# Mutating a nanobody against a cyclophilin-like domain

The target was a cyclophilin TM1367-like domain-containing protein from Chloroflexota, possibly just one domain of it: MGETKVRFTIDQVTLEGDMNSTELAQHVLKLLPINSNIQTWGDELYFPITSCGETTDISVETVNKGDIAYWPPGNSVCLFWGPTPISEEGEIRPASPVTVIGKVEGDATMLSNVKNGKSITVDLIRDY

The starting binder was a nanobody: QVQLQESGGGLVQAGGSLRLSCAASGSTSSIKLMGWYRQAPGKEREFVAAISRGGSTLYADSVKGRFTISRDNAKNTVYLQMNSLKPEDTAVYYCAVRLSGSSGKLYWGQGTQVTVSS

This is the structural model for those sequences.
Amino acid sequence: MGETKVRFTIDQVTLEGDMNSTELAQHVLKLLPINSNIQTWGDELYFPITSCGETTDISVETVNKGDIAYWPPGNSVCLFWGPTPISEEGEIRPASPVTVIGKVEGDATMLSNVKNGKSITVDLIRDY
Amino acid sequence: QVQLQESGGGLVQAGGSLRLSCAASGSTSSIKLMGWYRQAPGKEREFVAAISRGGSTLYADSVKGRFTISRDNAKNTVYLQMNSLKPEDTAVYYCAVRLSGSSGKLYWGQGTQVTVSS
């Protein structure tokens, strides 16, 4: 199965991501295009989406740089580029378990200068 | 060890406000995150809000814009200002902390009841 690609646009920063086959990733894809506002938490940003129903997807307590994840308490998609305020050395730890729903292509640290409150758009990338 | 004392719960009309407090004592220098969870009858305990040692905040979607978490580092106390309360906010509210090196384990207070009447 090929990956489904999306584009995140925050202010002047544009990143592409590859969404996986989890139920939560498929839910996010059905919501596109998304227009929302980000909040930051360490080297993580997150933005709310329409609530997901129950899924069988597996949650994890730590993630990797560039992971795209879903955080249920905030009904939010998250992008990680480094440690959060509660990460121990050498790990990236969300506030509570998340489901990894994809991966940013390229250098996720491009997000290091985005600011809390900025608008984000998420668009499906299509081949013609 | 960390001990947590919640206060500030009670009965309030819909649309009203309450302020919860949680004072931490003991080995408080290891606290990385303080926060609040709640549990309504017949439901699972759910995340409400958290604040890191550095002051970064997180909120559940259901309370964003109505609740404000804050921290007094000198007193090792976290507060939850709850405005525009709804009957759906009725629950036992638990203070929770996460300590350095605990692999994500949460330590809990005894809880304080919040009841919002219509």

The site combined the target's strand residues Gln39, Trp41, Tyr46 and Trp71, its helical Pro73, and loops carrying Pro85, Ile86, Glu88, Arg93 and Ala95. At the outset, the binder's Leu58 and Phe47 lay against the aromatic part, while its Lys32 formed a salt bridge with the target's Glu88.

Numbering runs sequentially along each chain, without an antibody scheme. Each mutant was built on the best design so far, called the parent. All structures and binding effects here were computed, not measured, and may be mistaken.

## 1. Positions 56 and 103

With aspartate in place of Ser56 and glycine in place of Ser103, the binder was predicted to outperform its parent. Before and after, position 56 in CDR2 only grazed the target's Trp41 and Pro85, and position 103 in CDR3 only grazed its Arg93. The contacts did not explain the gain. Both mutations were kept.

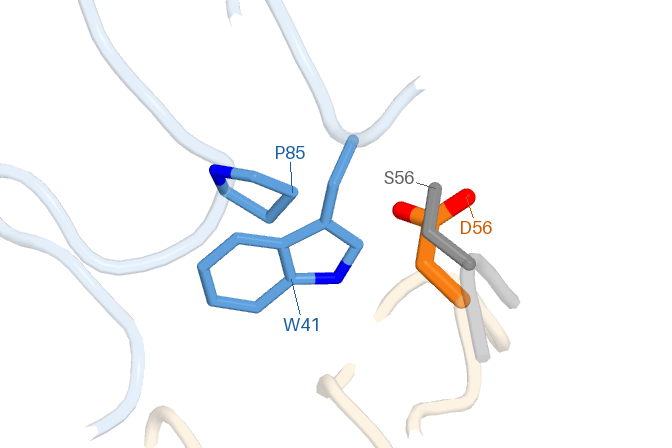
Aspartate in place of Ser56 near the target's Trp41 and Pro85, with the old side chain gray, the new one orange and target residues blue. Only one of the repeated predictions is pictured each time, with dashes for its possible hydrogen bonds; some don't hold up in repeat predictions, and the text doesn't count them.

## 2. Positions 57 and 98

Next came alanine in place of Thr57 and isoleucine in place of Arg98, and the modelled hold on the target tightened. In CDR3, Arg98 had hydrogen-bonded to the backbone of the target's Ala95, but also sat near the target's positive Arg93. Isoleucine gave up that bond and kept the packing against the target's Ile86, so relief from repulsion may have helped. Ala57 stayed peripheral, and the binder's Ser52 settled against the target's Pro85. This mutant became the parent.

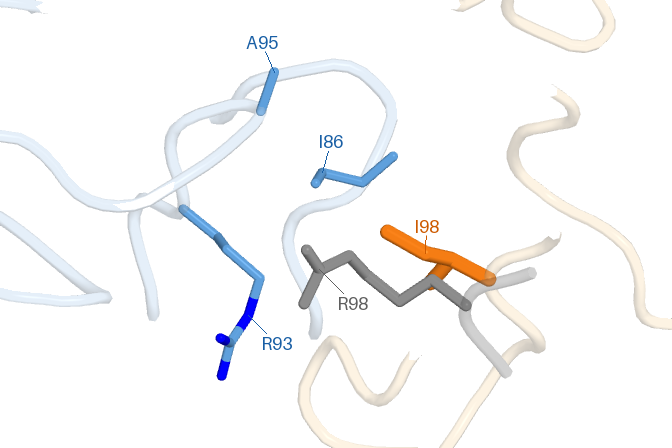
Isoleucine in place of Arg98, with the target's Ile86, Arg93 and Ala95.

## 3. Positions 52 and 99

Lysine in place of Ser52, with phenylalanine in place of Leu99, sharply reduced predicted binding. No reliable pose emerged. Ser52 had rested on the target's Pro85, whereas Leu99 had only skimmed its Glu88. A long, charged side chain may not have fitted at 52, though either mutation could have been responsible.

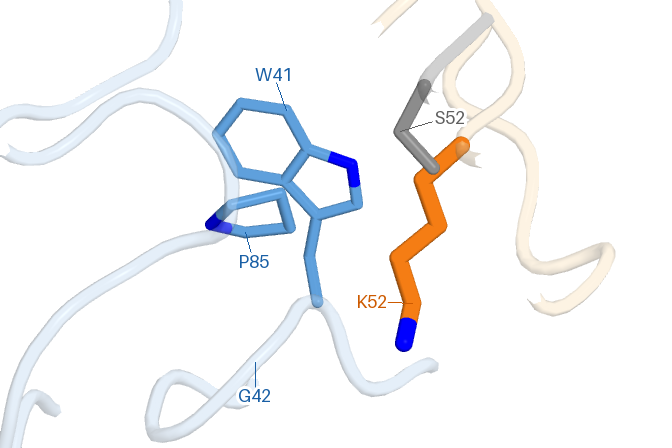
Lysine in place of Ser52, with the target's Trp41, Gly42 and Pro85.

## 4. Positions 33 and 102

The mutant with proline in place of Leu33 and alanine in place of Ser102 was computed to bind less well. In CDR1, Leu33 had packed against the target's Trp41 and Ile86; proline made no lasting contact, and Ala102 lost serine's faint touch on the target's Glu88. The binder shifted, gaining some packing through Phe47 and Asp56 but losing Lys32's contacts with the target's Ile86 and Ser87. Removing leucine's hydrophobic contact seemed the likelier cause.

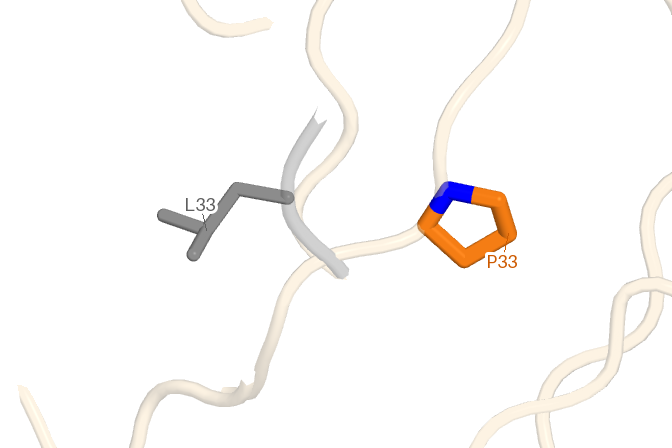
Proline in place of Leu33, with the old binder laid onto the new pose and no target residue near enough to draw.

## 5. Positions 52 and 58

Were the binder to take leucine in place of Ser52 and phenylalanine in place of Leu58, the prediction was a large loss of binding. The complex could not be modelled with confidence. Leu58, in CDR2, had nestled among the target's Trp41, Tyr46 and Trp71. Both replacements added bulk where the parent already touched the target, so crowding was plausible at either.

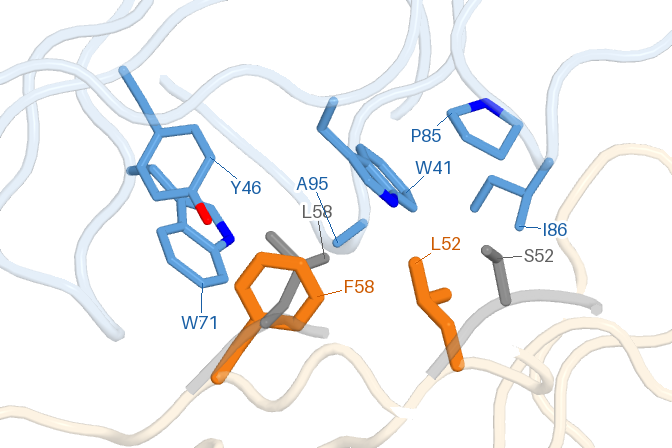
Leucine in place of Ser52 and phenylalanine in place of Leu58, with the target's Trp41, Tyr46, Trp71 and Pro85.

## 6. Positions 59 and 104

Given phenylalanine in place of Tyr59 and arginine in place of Gly104, binding was expected to be poorer. Position 59 remained marginal. Glycine had hardly reached the target, while arginine made a salt bridge to its Glu61 and hydrogen bonds to its backbone. But arginine also approached the target's Arg93, and the binder lost Gly103's hydrogen bond to that residue and Ala60's packing on the target's Pro73. Those costs may have outweighed the new bonds.

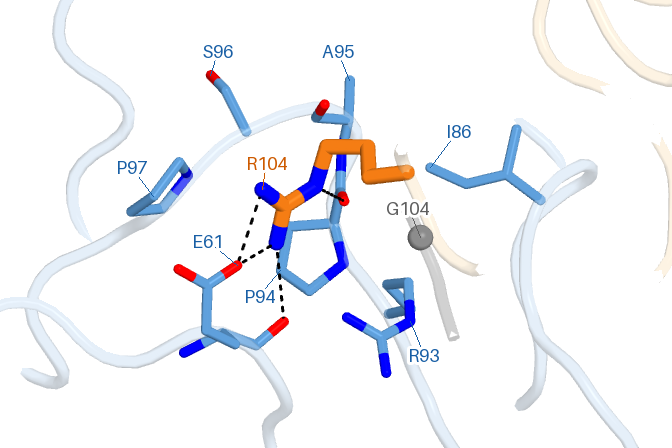
Arginine in place of Gly104, with the target's Glu61, Arg93, Pro94, Ala95 and Ser96.

## 7. Positions 52 and 101

With tyrosine in place of Ser52 and lysine in place of Gly101, the binder was predicted to fall far short of its parent. Tyrosine kept the contact with the target's Pro85 and added its Trp41, and position 101 retained its backbone hydrogen bond to the target's Glu88. These contacts offered no explanation, although this was another poor result involving a larger residue at 52.

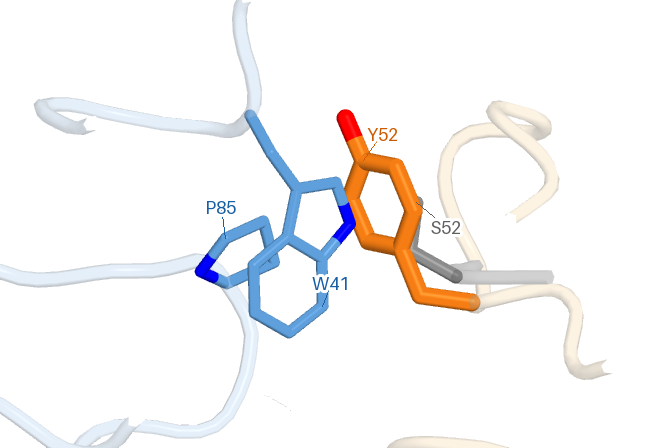
Tyrosine in place of Ser52, with the target's Trp41 and Pro85.

## 8. Positions 56 and 101

Here the mutations were tyrosine in place of Asp56 and aspartate in place of Gly101, and the computed hold was much looser. Tyrosine, like the aspartate before it, merely brushed the target's Trp41. Asp101 kept the backbone hydrogen bond to the target's Glu88 but set a negative charge beside it, a repulsion that may have contributed.

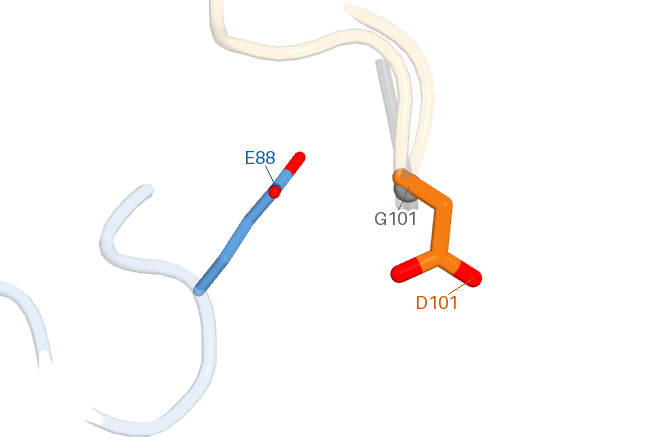
Aspartate in place of Gly101, with the target's Glu88.

## 9. Positions 56 and 57

Asparagine in place of Asp56, with glycine in place of Ala57, left predicted binding essentially as it was. The two positions still made only glancing contact with the target's Trp41 and Tyr46, respectively. Apparently neither the charge at 56 nor the methyl group at 57 was essential. The parent was retained.

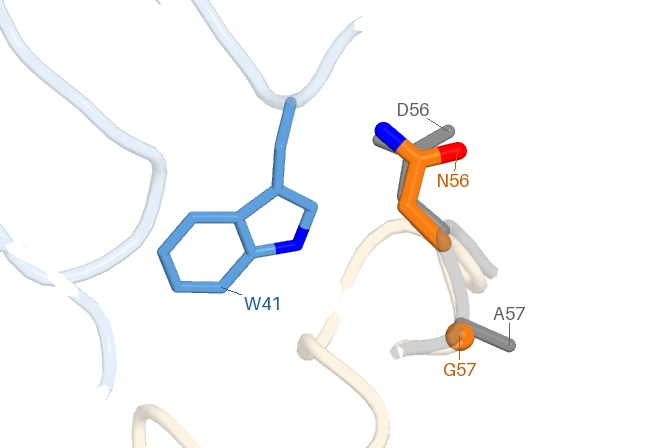
Asparagine in place of Asp56 and glycine in place of Ala57, with the target's Trp41.

## 10. Positions 33 and 58

The computed verdict on isoleucine in place of Leu33 and tyrosine in place of Leu58 was strongly detrimental. No convincing pose was found. Both leucines had leaned on the target's Trp41. Isoleucine branches closer to the backbone and tyrosine is longer and flatter, so either might have spoiled that fit.

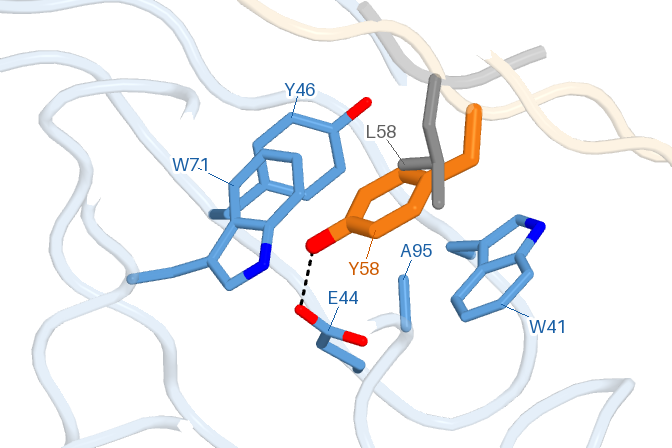
Tyrosine in place of Leu58, with the target's Trp41, Glu44, Tyr46, Trp71 and Ala95.

## 11. Positions 56 and 104

Putting alanine in place of Asp56 and arginine in place of Gly104 brought a predicted loss of binding. Position 56 still scarcely met the target's Trp41. Arg104 again paired with the target's Glu61 and came near its Arg93, and the same contacts from the binder's Ala60 and Gly103 disappeared. Seeing this with a different partner mutation cast suspicion on the arginine.

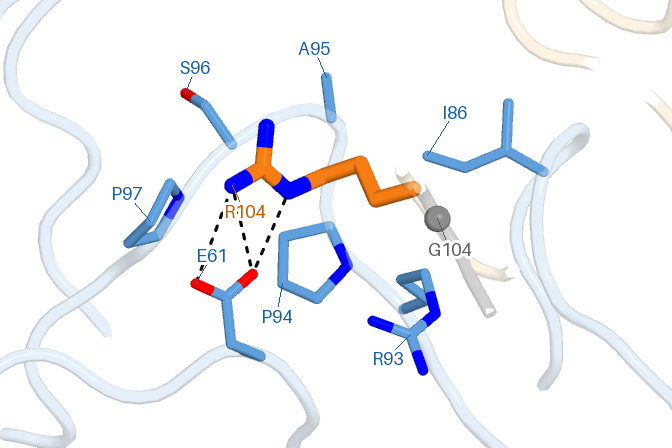
Arginine in place of Gly104, with the target's Glu61, Ile86, Arg93, Ser96 and Pro97.

## 12. Positions 59 and 101

With leucine in place of Tyr59 and tyrosine in place of Gly101, binding was expected to be comparable. The pose moved, and the formerly marginal position 59 made backbone hydrogen bonds to the target's Gln39 and Tyr46, while position 101 lost its bond to the target's Glu88. Gains and losses may have balanced, and evidently glycine was not indispensable at 101. The parent stayed.

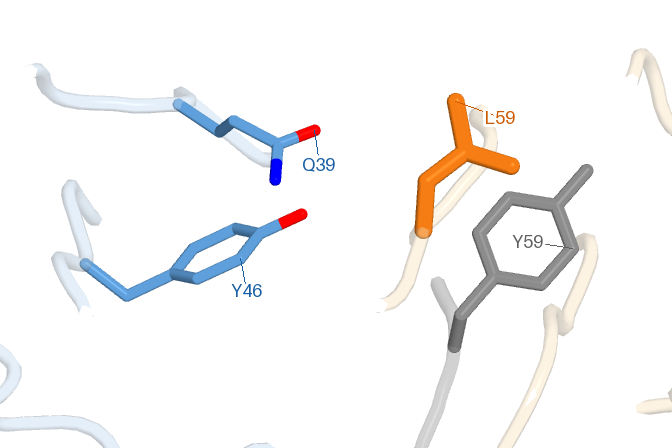
Leucine in place of Tyr59, with the target's Gln39 and Tyr46.

## 13. Positions 58 and 99

Carrying phenylalanine in place of Leu58 and lysine in place of Leu99, the binder badly underperformed its parent in the prediction. Once more there was no trustworthy pose. Leu99 had been peripheral, whereas every aromatic replacement of Leu58 had now ended this way. That suggested the target's Trp41, Tyr46 and Trp71 left room for leucine but not for a ring.

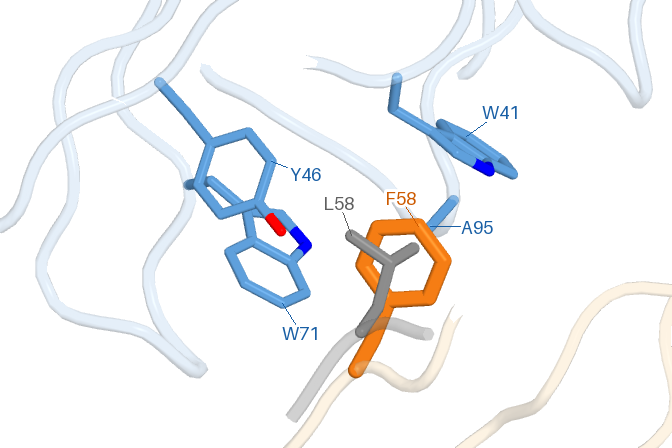
Phenylalanine in place of Leu58, with the target's Trp41, Tyr46, Trp71 and Ala95.

## 14. Positions 99 and 100

Then came arginine in place of both Leu99 and Ser100, and the predicted hold grew tighter. Both original residues had grazed the target's Glu88; Arg100 still did, while Arg99 had no consistent contact. The binder repositioned, bringing Leu33 onto the target's Ala95 and Asp56's backbone into a hydrogen bond with its Trp41, at the expense of packing by Ser52 and Ala60. The new pose or longer-range attraction to Glu88 may have helped, but neither arginine formed a salt bridge. This became the parent.

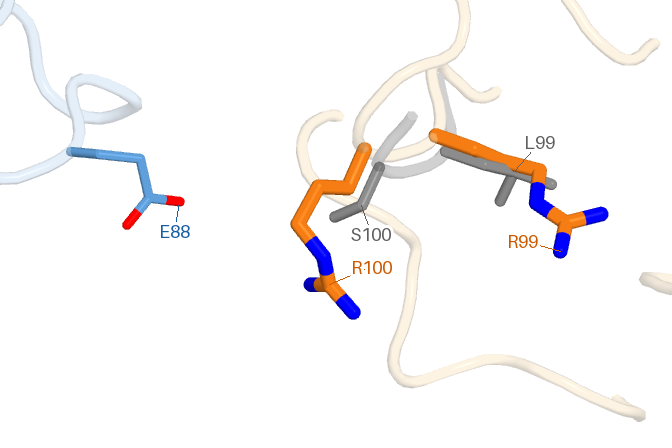
Arginines in place of Leu99 and Ser100 with the target's Glu88, the old binder laid onto the new pose.

## 15. Positions 52 and 54

Alanine in place of Ser52, with arginine in place of Gly54, made no real difference to modelled binding. Serine now only skirted the target's Pro85 and Ile86, and alanine did likewise, also brushing its Trp41. Position 54 stayed clear of the target. A small residue seemed sufficient at 52, and neither mutation was kept.

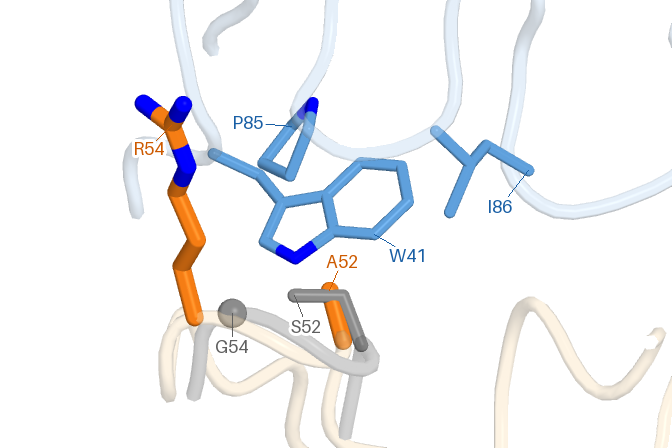
Alanine in place of Ser52 and arginine in place of Gly54, with the target's Trp41, Pro85 and Ile86.

## 16. Positions 30 and 52

Arginine in place of Ser30, with alanine in place of Ser52, was predicted to be inconsequential. Position 30, in CDR1, engaged the target in neither form, and Ala52 repeated its light contacts. Positive charge away from the interface apparently bought nothing, and the parent stood.

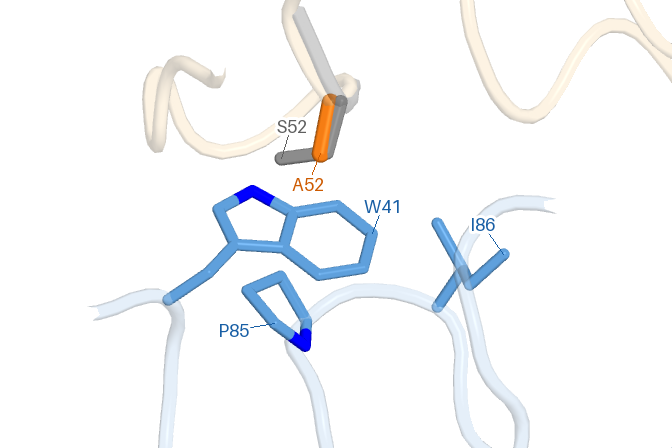
Alanine in place of Ser52, with the target's Trp41, Pro85 and Ile86.

## 17. Positions 59 and 100

Were the binder to take leucine in place of Tyr59 and threonine in place of Arg100, the computed result was weaker binding. In this parent, Tyr59's backbone hydrogen-bonded to the target's Gln39 and Tyr46. Those bonds vanished as the pose shifted, along with Leu33's packing on the target's Ala95, while position 100 still only grazed the target's Glu88. Since leucine had made the same bonds in mutant 12, losing Arg100 may have mattered more, though that was not isolated.

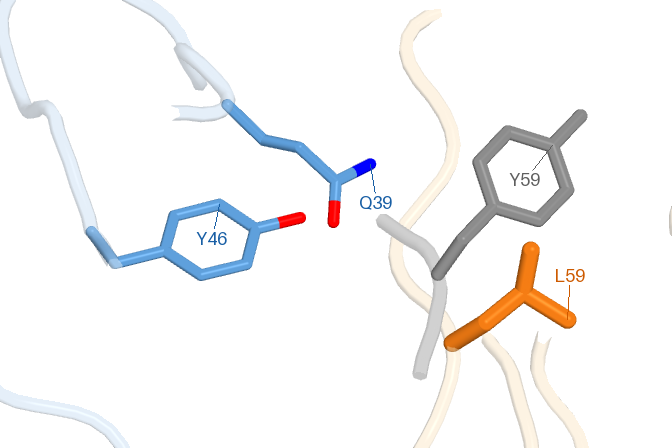
Leucine in place of Tyr59, with the target's Gln39 and Tyr46.

## What this target wants

The best design was mutant 14, carrying Asp56, Ala57, Ile98, Arg99, Arg100 and Gly103. It had a confidently modelled interface and was predicted to bind far better than the start: QVQLQESGGGLVQAGGSLRLSCAASGSTSSIKLMGWYRQAPGKEREFVAAISRGGDALYADSVKGRFTISRDNAKNTVYLQMNSLKPEDTAVYYCAVIRRGSGGKLYWGQGTQVTVSS

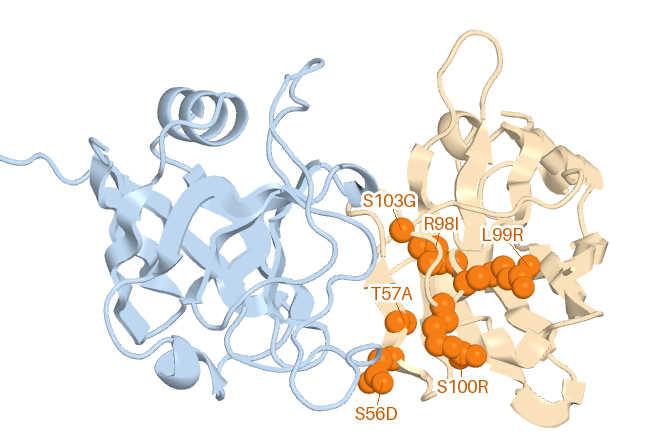
The final complex, with the target pale blue, the binder pale orange and side chains that differ from the start as orange spheres.

Mutations always came in pairs, so preferences at single positions remained inferences. The predictions favored hydrophobic contact with the target's aromatic patch: the binder's Leu58 against Trp41, Tyr46 and Trp71, its Leu33 against Trp41 and Ala95, and its Phe47 against Trp71 and Pro73. Around that core, the binder's Lys32 paired with the target's Glu88, and backbone hydrogen bonds from binder positions 56 and 59 secured CDR2. They also favored a small residue at 52, aspartate or asparagine at 56, uncharged isoleucine at 98 and the arginine pair at 99 and 100.

The predictions argued against an aromatic ring at 58, bulk at 52 and replacing Leu33. They also discouraged aspartate at 101, beside the target's Glu88, and arginine at 104, beside its Arg93, even though that arginine brought a new salt bridge.